Biochemist: The target is a CMP/dCMP-type deaminase domain-containing protein from an unclassified Pseudomonas: MEKDEIFSLLAMTMVERDWQTGVNGRGHNIGSILVDNSNKPVFWARNTIRKDDDATQHGEVRLMQGFLKCPGVGKHVKGYSVYTTLEPCAMCAGMLAMTQVDRVIYLQRDPAYGGIGERLKSSKYPRTYEEDTPNQLTQKNKLDHAFEVFQKENDSITDFLLTDEAHWIFVSAGRALAKYQISHPENEKILNSARAYLAKITKKEHDEQAMEVCQTFNDSRAN

The starting minibinder is: NFGKNGPQVQLRVARAAIEELLRTVPRGTPSYRALREALRVARRALATTNPEDRVESLRRLRALLYVFTDDEMDAFFAAARRAA

The two are predicted to dock like this:
């Protein structure tokens, strides 16, 4: 699905622009975007567990905390999609299910902490979400191959995401988004939306994004 | 895997990969010029006894390779895996 490729490349590009190269960085090189029911990206967040000294500060958690912060905006994100660079863990999967997000598209599987979305569905838990992955995306296949080689010596996907090879694949995602060629004309709006968001969001911090969401929501109410 | 090994091992692997790519990349291209400069940086860093100079040389090496196309980056990491 071209939409899922475009937004996965956007998520990778956002992570690359704030790439961490050591243990003193802000957190793991993992990030997420929230896309509304009109296929418009509306929020981005990365992992910041080191900066915040708080193990709950995963990209998915920070994504929903920031987007839903504005009083009266609502508790849920029905019809929305999340695009994340790593499969959600148990904490994030439970939170995502409770927000009623429709779809969660992940780039890499997490062999240690993933598989939770599948278990929610197979157990018929009352709140679930649909999962997918862009299996034909070149950058996903390169990451999967590179990690397969890496894990022969080290099983840690978060350590893999500190390597130069992982970093350069994320760099290639930004290049791929800039030159992406759609095959289905209806996806031109989606591609333009992703590129416009990237241009708009450059250098905006989490609180600036939350403030903008709140301003947009309050402006729509006044009309 | 440049992030896991010490700087001297990383530089030896990078040097070998650069040498392999220089045999095939067309002369007069930006990538050729970047590879030649990267080779000079790697060789100087391997000749020094100062660990801090090796770390800085790895940072400079990464910056010089940043100009590569995606295909050139794929080739570099394939060569690095062969050299490891």
């Amino acid at each position: 699905m071209e939409k899922d490729e475009i937004f996965s490349l956007l998520a990778m590009t956002m992570v690359e622009r704030d790439w961490q190269t050591g243990v003193n960085g802000r957190g793991h090189n993992i990030g997420s975007i929230l896309v509304d029911n009109s296929n418009k990206p509306v929020f981005w967040a990365r992992n910041t567990i080191r900066k915040d000294d708080d193990a709950t500060q995963h990209g998915e958690v920070r994504l929903m905390q920031g987007f839903l912060k504005c009083p009266g905006v609502g508790k849920h994100v029905k019809g929305y999609s999340v695009y994340t660079t790593l499969e959600p863990c148990a904490m994030c999967a439970g939170m995502l299910a409770m927000t009623q997000v429709d779809r969660v598209i992940y780039l890499q599987r997490d062999p240690a902490y993933g598989g939770i979305g599948e278990r929610l569905k197979s157990s018929k838990y009352p709140r679930t979400y649909e999962e997918d992955t862009p299996n034909q995306l070149t950058q996903k296949n390169k990451l999967d191959h590179a990690f397969e080689v890496f894990q022969k010596e080290n099983d840690s996907i978060t350590d893999f995401l500190l390597t130069d090879e992982a970093h350069w694949i994320f760099v290639s995602a930004g290049r791929a988004l800039a030159k992406y060629q759609i095959s289905h004309p209806e996806n031109e709006k989606i591609l333009n939306s992703a590129r416009a968001y990237l241009a708009k969001i450059t250098k905006k911090e989490h609180d600036e994004q939350a403030m903008e969401v709140c301003q947009t929501f309050n402006d729509s109410r006044a009309n | 895997n440049f992030g896991k090994n010490g700087p001297q091992v990383q530089l030896r692997v990078a040097r070998a990969a650069i040498e392999e790519l220089l045999r095939t990349v067309p002369r007069g291209t930006p990538s050729y010029r970047a590879l030649r400069e990267a080779l000079r940086v790697a060789r100087r860093a391997l000749a020094t006894t100062n660990p801090e100079d090796r770390v800085e040389s790895l940072r400079r090496l990464r910056a010089l390779l940043y100009v590569f196309t995606d295909d050139e980056m794929d080739a570099f990491f394939a060569a690095a895996r062969r050299a490891a």

Structural biologist: Every structure and binding effect here is a computed prediction, not a laboratory measurement.

Biochemist: The first mutation is R62N. In helix 3, binder Arg62 packs against target Asp164 and forms a salt bridge with it. Should I expect binding to stay intact, or change?

Structural biologist: Expect a change for the worse. The mutant has no reliable pose, perhaps because short, neutral asparagine cannot replace that bridge. The starting design remains the incumbent.

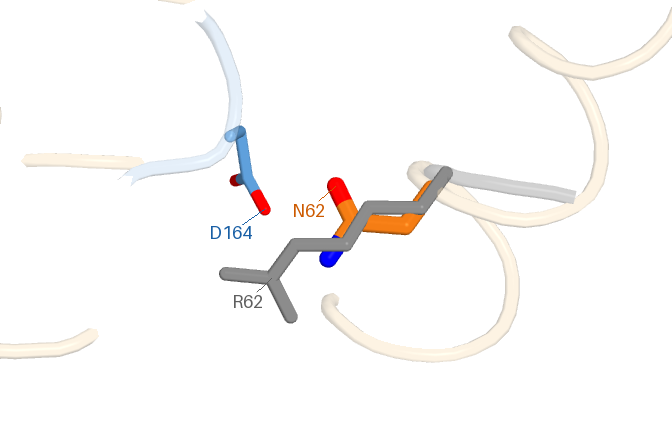
R62N beside target Asp164, with the old side chain gray, the new one orange and the target blue. Here and below, any dashes link polar atoms that lie close in one sampled model; the description keeps to bonds found in a majority of the models.

Biochemist: In helix 4, binder Phe77 rests against target Asp164, Glu165 and Trp168. True or false: F77Y would favor binding.

Structural biologist: False; it is predicted to disfavor binding, and no dependable pose emerges. The added hydroxyl may be costly to bury there.

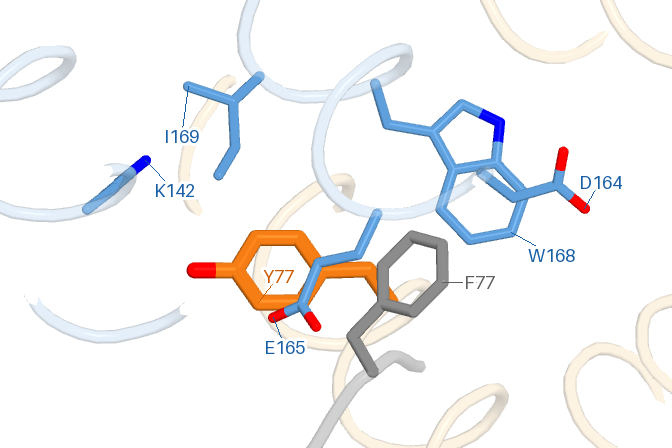
F77Y with target Asp164, Glu165 and Trp168.

Biochemist: Binder Leu65, in helix 3, has no consistent target contact. Is L65F likely to hurt the interaction?

Structural biologist: No, it is predicted to help, and this mutant becomes the incumbent. Phe65 packs against target Asp164, His167 and Trp168, with a backbone hydrogen bond to Arg175. The larger ring probably reaches a surface that leucine cannot.

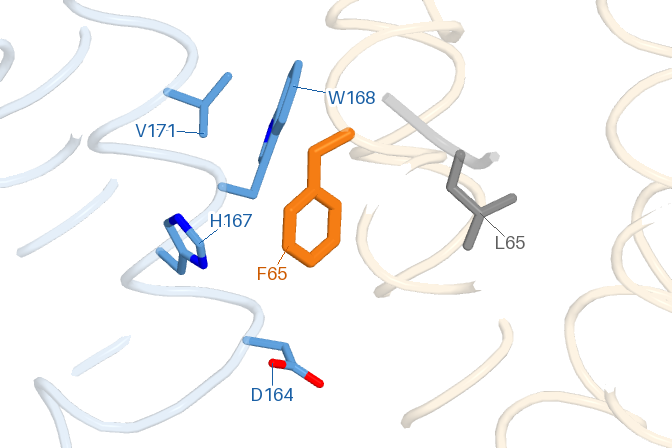
L65F with target Asp164, His167, Trp168 and Val171.

Biochemist: Next come F2R, Y66I, F68D and D70W together. Binder Phe2 grazes target Thr163, and binder Tyr66 hydrogen-bonds to target Glu16 and touches Val171. Target Arg175 bonds to the backbone at binder Tyr66 and Phe68 and pairs with binder Asp70, which also meets target Trp168. Would one anticipate a drop in predicted binding?

Structural biologist: Yes, far weaker binding is predicted, with no trustworthy pose. Losing the bonds made by the tyrosine hydroxyl and the aspartate could matter, but no single mutation can be blamed.

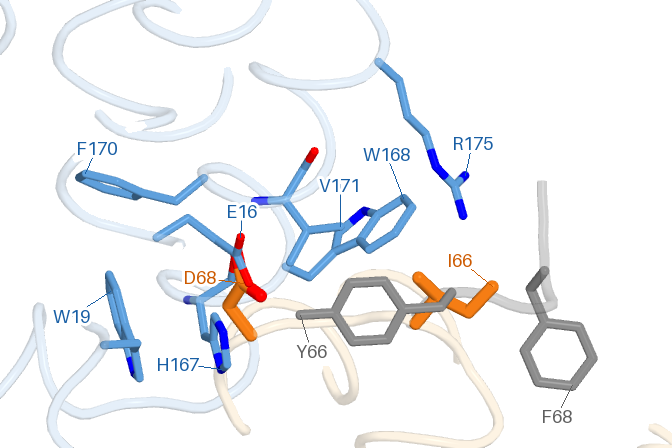
Y66I and F68D with target Glu16, Trp168, Val171 and Arg175.

Biochemist: Does D70E, lengthening that helix 4 aspartate beside target Trp168 and Arg175, compromise binding?

Structural biologist: Yes, it compromises predicted binding. Glu70 touches target Trp168 and Ser172, but its salt bridge goes to Lys142 instead of Arg175. The extra methylene seems to steer the charge toward a less useful partner.

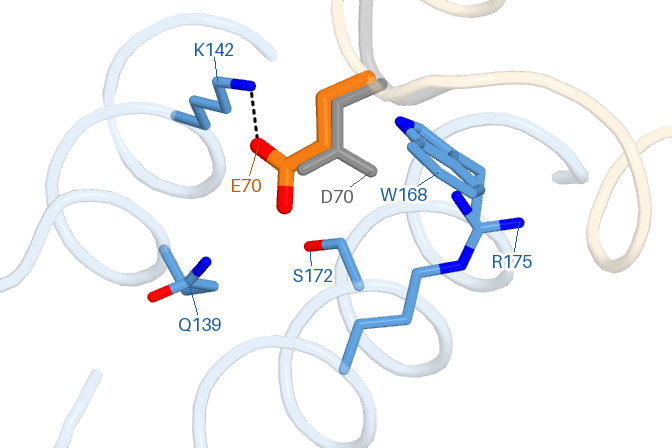
D70E with target Lys142, Trp168, Ser172 and Arg175.

Biochemist: Consider F2L, F65L, D70E and D74H. These alter binder Phe2 near target Thr163, binder Phe65 and Asp70 on target Trp168 and Arg175, and binder Asp74, paired with target Lys142. Should I expect binding to hold, or change?

Structural biologist: Expect it to become far worse; the mutant cannot be placed confidently. It reverses a helpful mutation, repeats an unfavorable one and removes an acid, so several losses may add up.

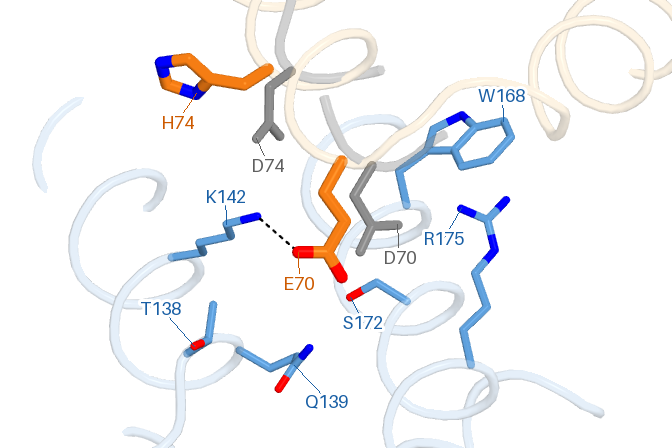
D70E and D74H with target Lys142, Trp168 and Arg175.

Biochemist: Thr69, in a binder loop, only brushes target Trp168 and Arg175. True or false: T69H would favor binding.

Structural biologist: False; it is predicted to disfavor binding. His69 just skims target Arg175, and such faint contacts do not explain the decline.

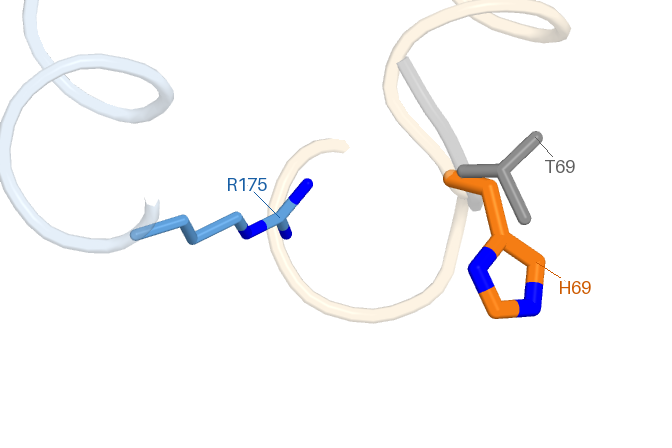
T69H beside target Arg175.

Biochemist: Binder Met73, in helix 4, lies against target Trp168. Is M73G likely to hurt the interaction?

Structural biologist: No, it is predicted to help greatly, giving a new incumbent. Gly73 hardly reaches target Trp168, but binder Phe68 now packs against that ring. Binder Tyr66 gains packing with target Glu16 and a hydrogen bond to His167. Although glycine usually destabilizes helices, removing bulk here may let the neighbors settle closer.

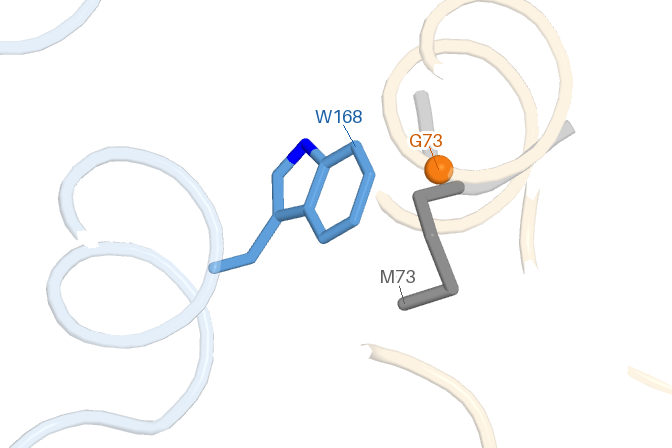
M73G beside target Trp168.

Biochemist: In this incumbent, binder Phe77 still contacts target Asp164, Glu165 and Trp168. Would the F77Y mutant be expected to bind less well in this setting?

Structural biologist: Yes, far weaker binding is predicted, again without a credible pose. A closer fit may leave even less room for the hydroxyl.

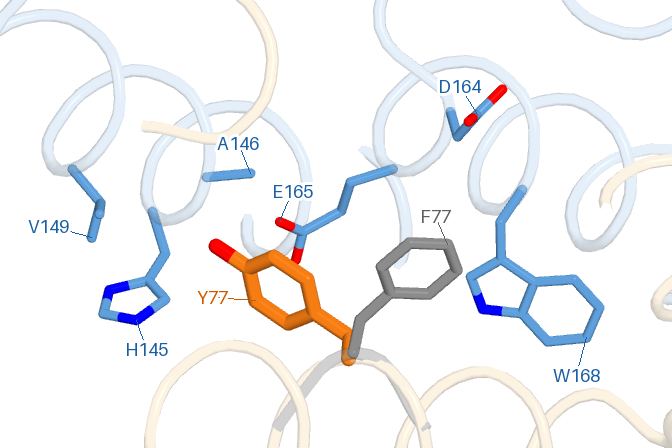
F77Y with target Val149, Asp164, Glu165 and Trp168.

Biochemist: Now take E19R, Y66P, F68L and F77M. Binder Glu19, in helix 1, has no stable contact. Binder Tyr66 meets target Glu16, His167 and Val171, binder Phe68 meets target Trp168 and Arg175, and binder Phe77 sits as before. Does this set compromise binding?

Structural biologist: Yes, severely, in the prediction. Arg19 stays uninvolved, Met77 keeps the ring's partners, and Pro66 and Leu68 offer only backbone hydrogen bonds to target Arg175. Peripheral contacts also shift. Lost aromatic contacts and a proline straining helix 3 are plausible causes, though inseparable here.

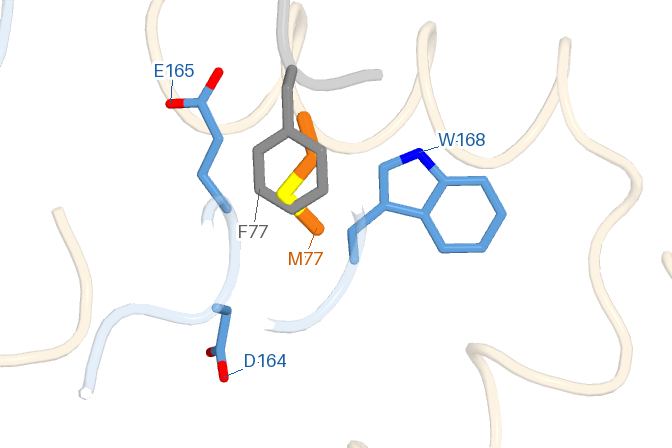
F77M with target Asp164, Glu165 and Trp168.

Biochemist: Pro7, in the binder's N-terminal loop, makes no lasting target contact. Should I expect P7K to leave binding intact, or change it?

Structural biologist: Expect a change for the worse. Lys7 finds no steady partner either. Binder Phe65 gains target Val171, while binder Asn1 and Arg81 lose target Thr163 and Val149, respectively. The cause is unclear from these contacts.

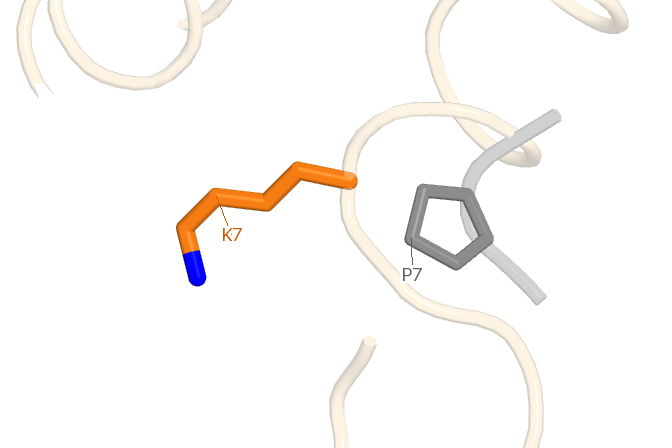
P7K, with no target residue near enough to be drawn.

Biochemist: Another mutant combines F2D, F65L, F68Y and F77D. Binder Phe2 now grazes target Phe150 and Glu153, while the other three rings all lean on target Trp168. True or false: this would favor binding.

Structural biologist: False; predicted binding is far worse, with no convincing pose. Dismantling the hydrophobic cluster around target Trp168 and putting an acid near target Asp164 and Glu165 could both contribute.

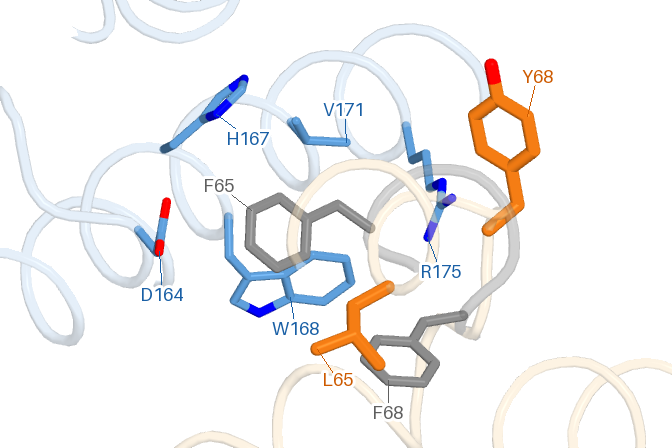
F65L and F68Y with target His167, Trp168 and Arg175.

Biochemist: Is F77V alone, replacing the ring against target Asp164, Glu165 and Trp168, likely to hurt?

Structural biologist: Yes, it is predicted to hurt. Val77 keeps target Glu165 and Trp168 but misses Asp164, and binder Tyr66 loses its hydrogen bond to target His167. Valine is probably too small to fill the site.

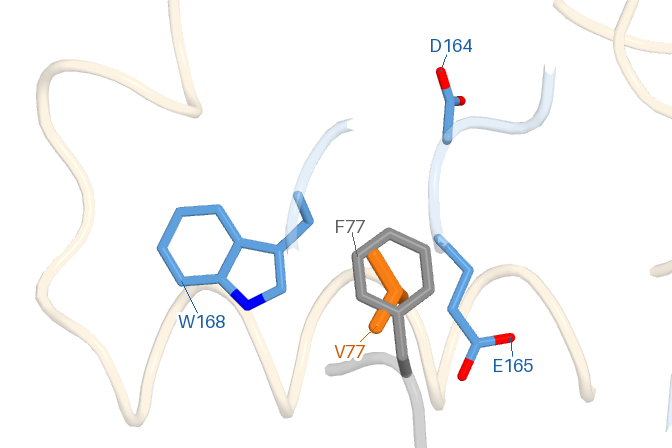
F77V with target Asp164, Glu165 and Trp168.

Biochemist: Binder Asp70 now forms salt bridges with target Arg175 and Lys179. Would the D70K mutant be expected to bind less well than the incumbent?

Structural biologist: Yes, much weaker binding is predicted, and its placement is uncertain. Lysine presumably turns attraction into repulsion among these basic residues.

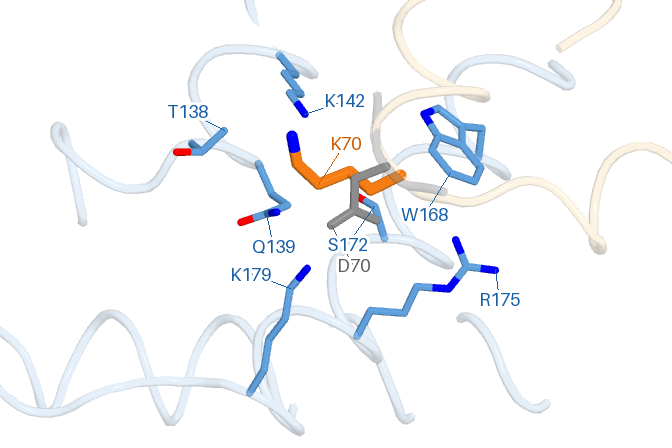
D70K with target Lys142, Arg175 and Lys179.

Biochemist: In helix 4, binder Asp74 pairs with target Lys142 and hydrogen-bonds to Trp168. Does D74T compromise binding?

Structural biologist: Yes, modelled binding suffers. Thr74 manages only a hydrogen bond to target Lys142, suggesting that a neutral hydroxyl is a poor substitute for the carboxylate.

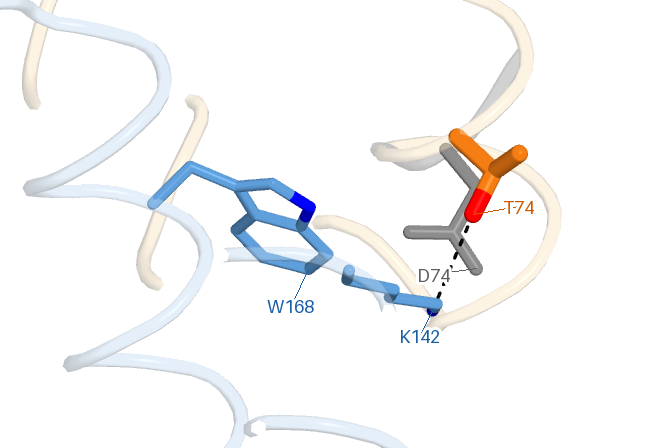
D74T with target Lys142 and Trp168.

Biochemist: Take P7K, Q8L, L58R and D70L together. Binder Pro7 and Gln8 lack steady contacts, binder Leu58 in helix 3 brushes target Asp164, and binder Asp70 bridges to target Arg175 and Lys179. Should I expect binding to stay intact, or change?

Structural biologist: Expect a change for the better; this becomes the incumbent. Lys7 forms a salt bridge with target Asp159 and packs along Leu162 and Thr163. Target Asp164 gains backbone hydrogen bonds from binder Lys7 and Val9, packing from binder Leu8 and Val9, and a salt bridge from binder Arg58 in place of Arg62. Leu70 lies against target Lys142 and Trp168, while binder Tyr66 loses its bond to target His167. The newly anchored loop may explain the gain, but P7K alone is unfavorable, so the credit belongs to the combination.

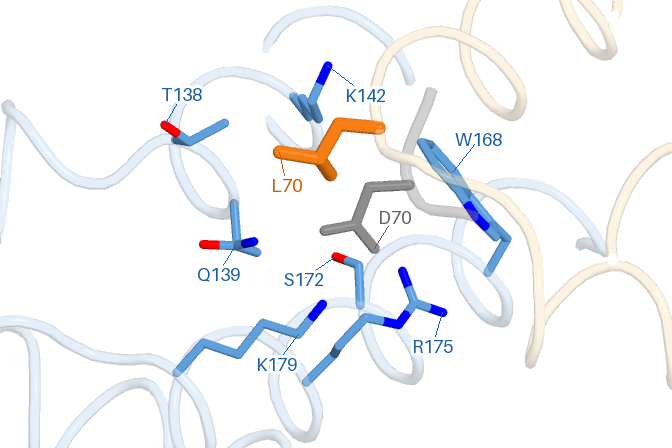
D70L with target Lys142, Trp168, Arg175 and Lys179.

Biochemist: Now consider K7H, Y66H, L70Y and G73V. Binder Lys7 and Leu70 have those contacts, binder Tyr66 meets target Glu16, Val171 and Arg175, and binder Gly73 skims target Trp168. True or false: this would favor binding.

Structural biologist: False; it is predicted to disfavor binding strongly, leaving no reliable pose. Added bulk may crowd target Trp168, and the histidines may miss target Asp159 and Glu16, but these effects cannot be separated.

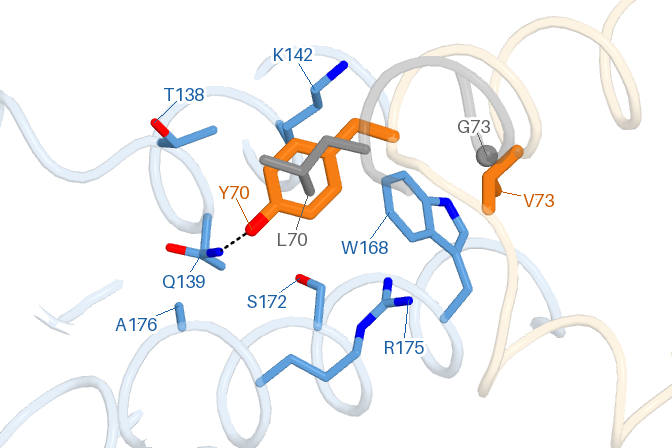
L70Y and G73V with target Lys142, Trp168 and Ser172.

Biochemist: Which design is best overall?

Structural biologist: The one carrying L65F, M73G, P7K, Q8L, L58R and D70L, with a confidently modelled interface and far better predicted binding than the start: NFGKNGKLVQLRVARAAIEELLRTVPRGTPSYRALREALRVARRALATTNPEDRVESRRRLRALFYVFTLDEGDAFFAAARRAA

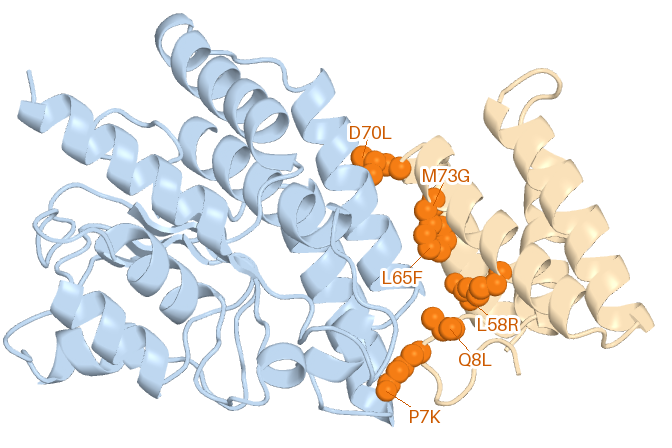
The final complex, with the target pale blue, the binder pale orange and mutated side chains as orange spheres.

Biochemist: What does this target want from a binder?

Structural biologist: The predictions favor hydrophobic packing around target Trp168, supplied by phenylalanines at binder positions 65 and 77, with glycine at 73 apparently making room. Around that core, the favored design pairs binder Tyr66 with target Glu16, binder Asp74 with target Lys142, and binder Arg81 with target Glu165, while the binder backbone at 65, 66 and 68 holds target Arg175. Binder Lys7, Leu8 and Arg58, gathered around target Asp159 and Asp164, are favored as a set with binder Leu70.

On the binder, the predictions argue against tyrosine or valine at 77, lysine or glutamate at 70, threonine at 74, histidine at 69 and, at least in the starting design, asparagine at 62. Even an extra hydroxyl or methylene can weaken predicted binding here, so fit matters along with chemical class.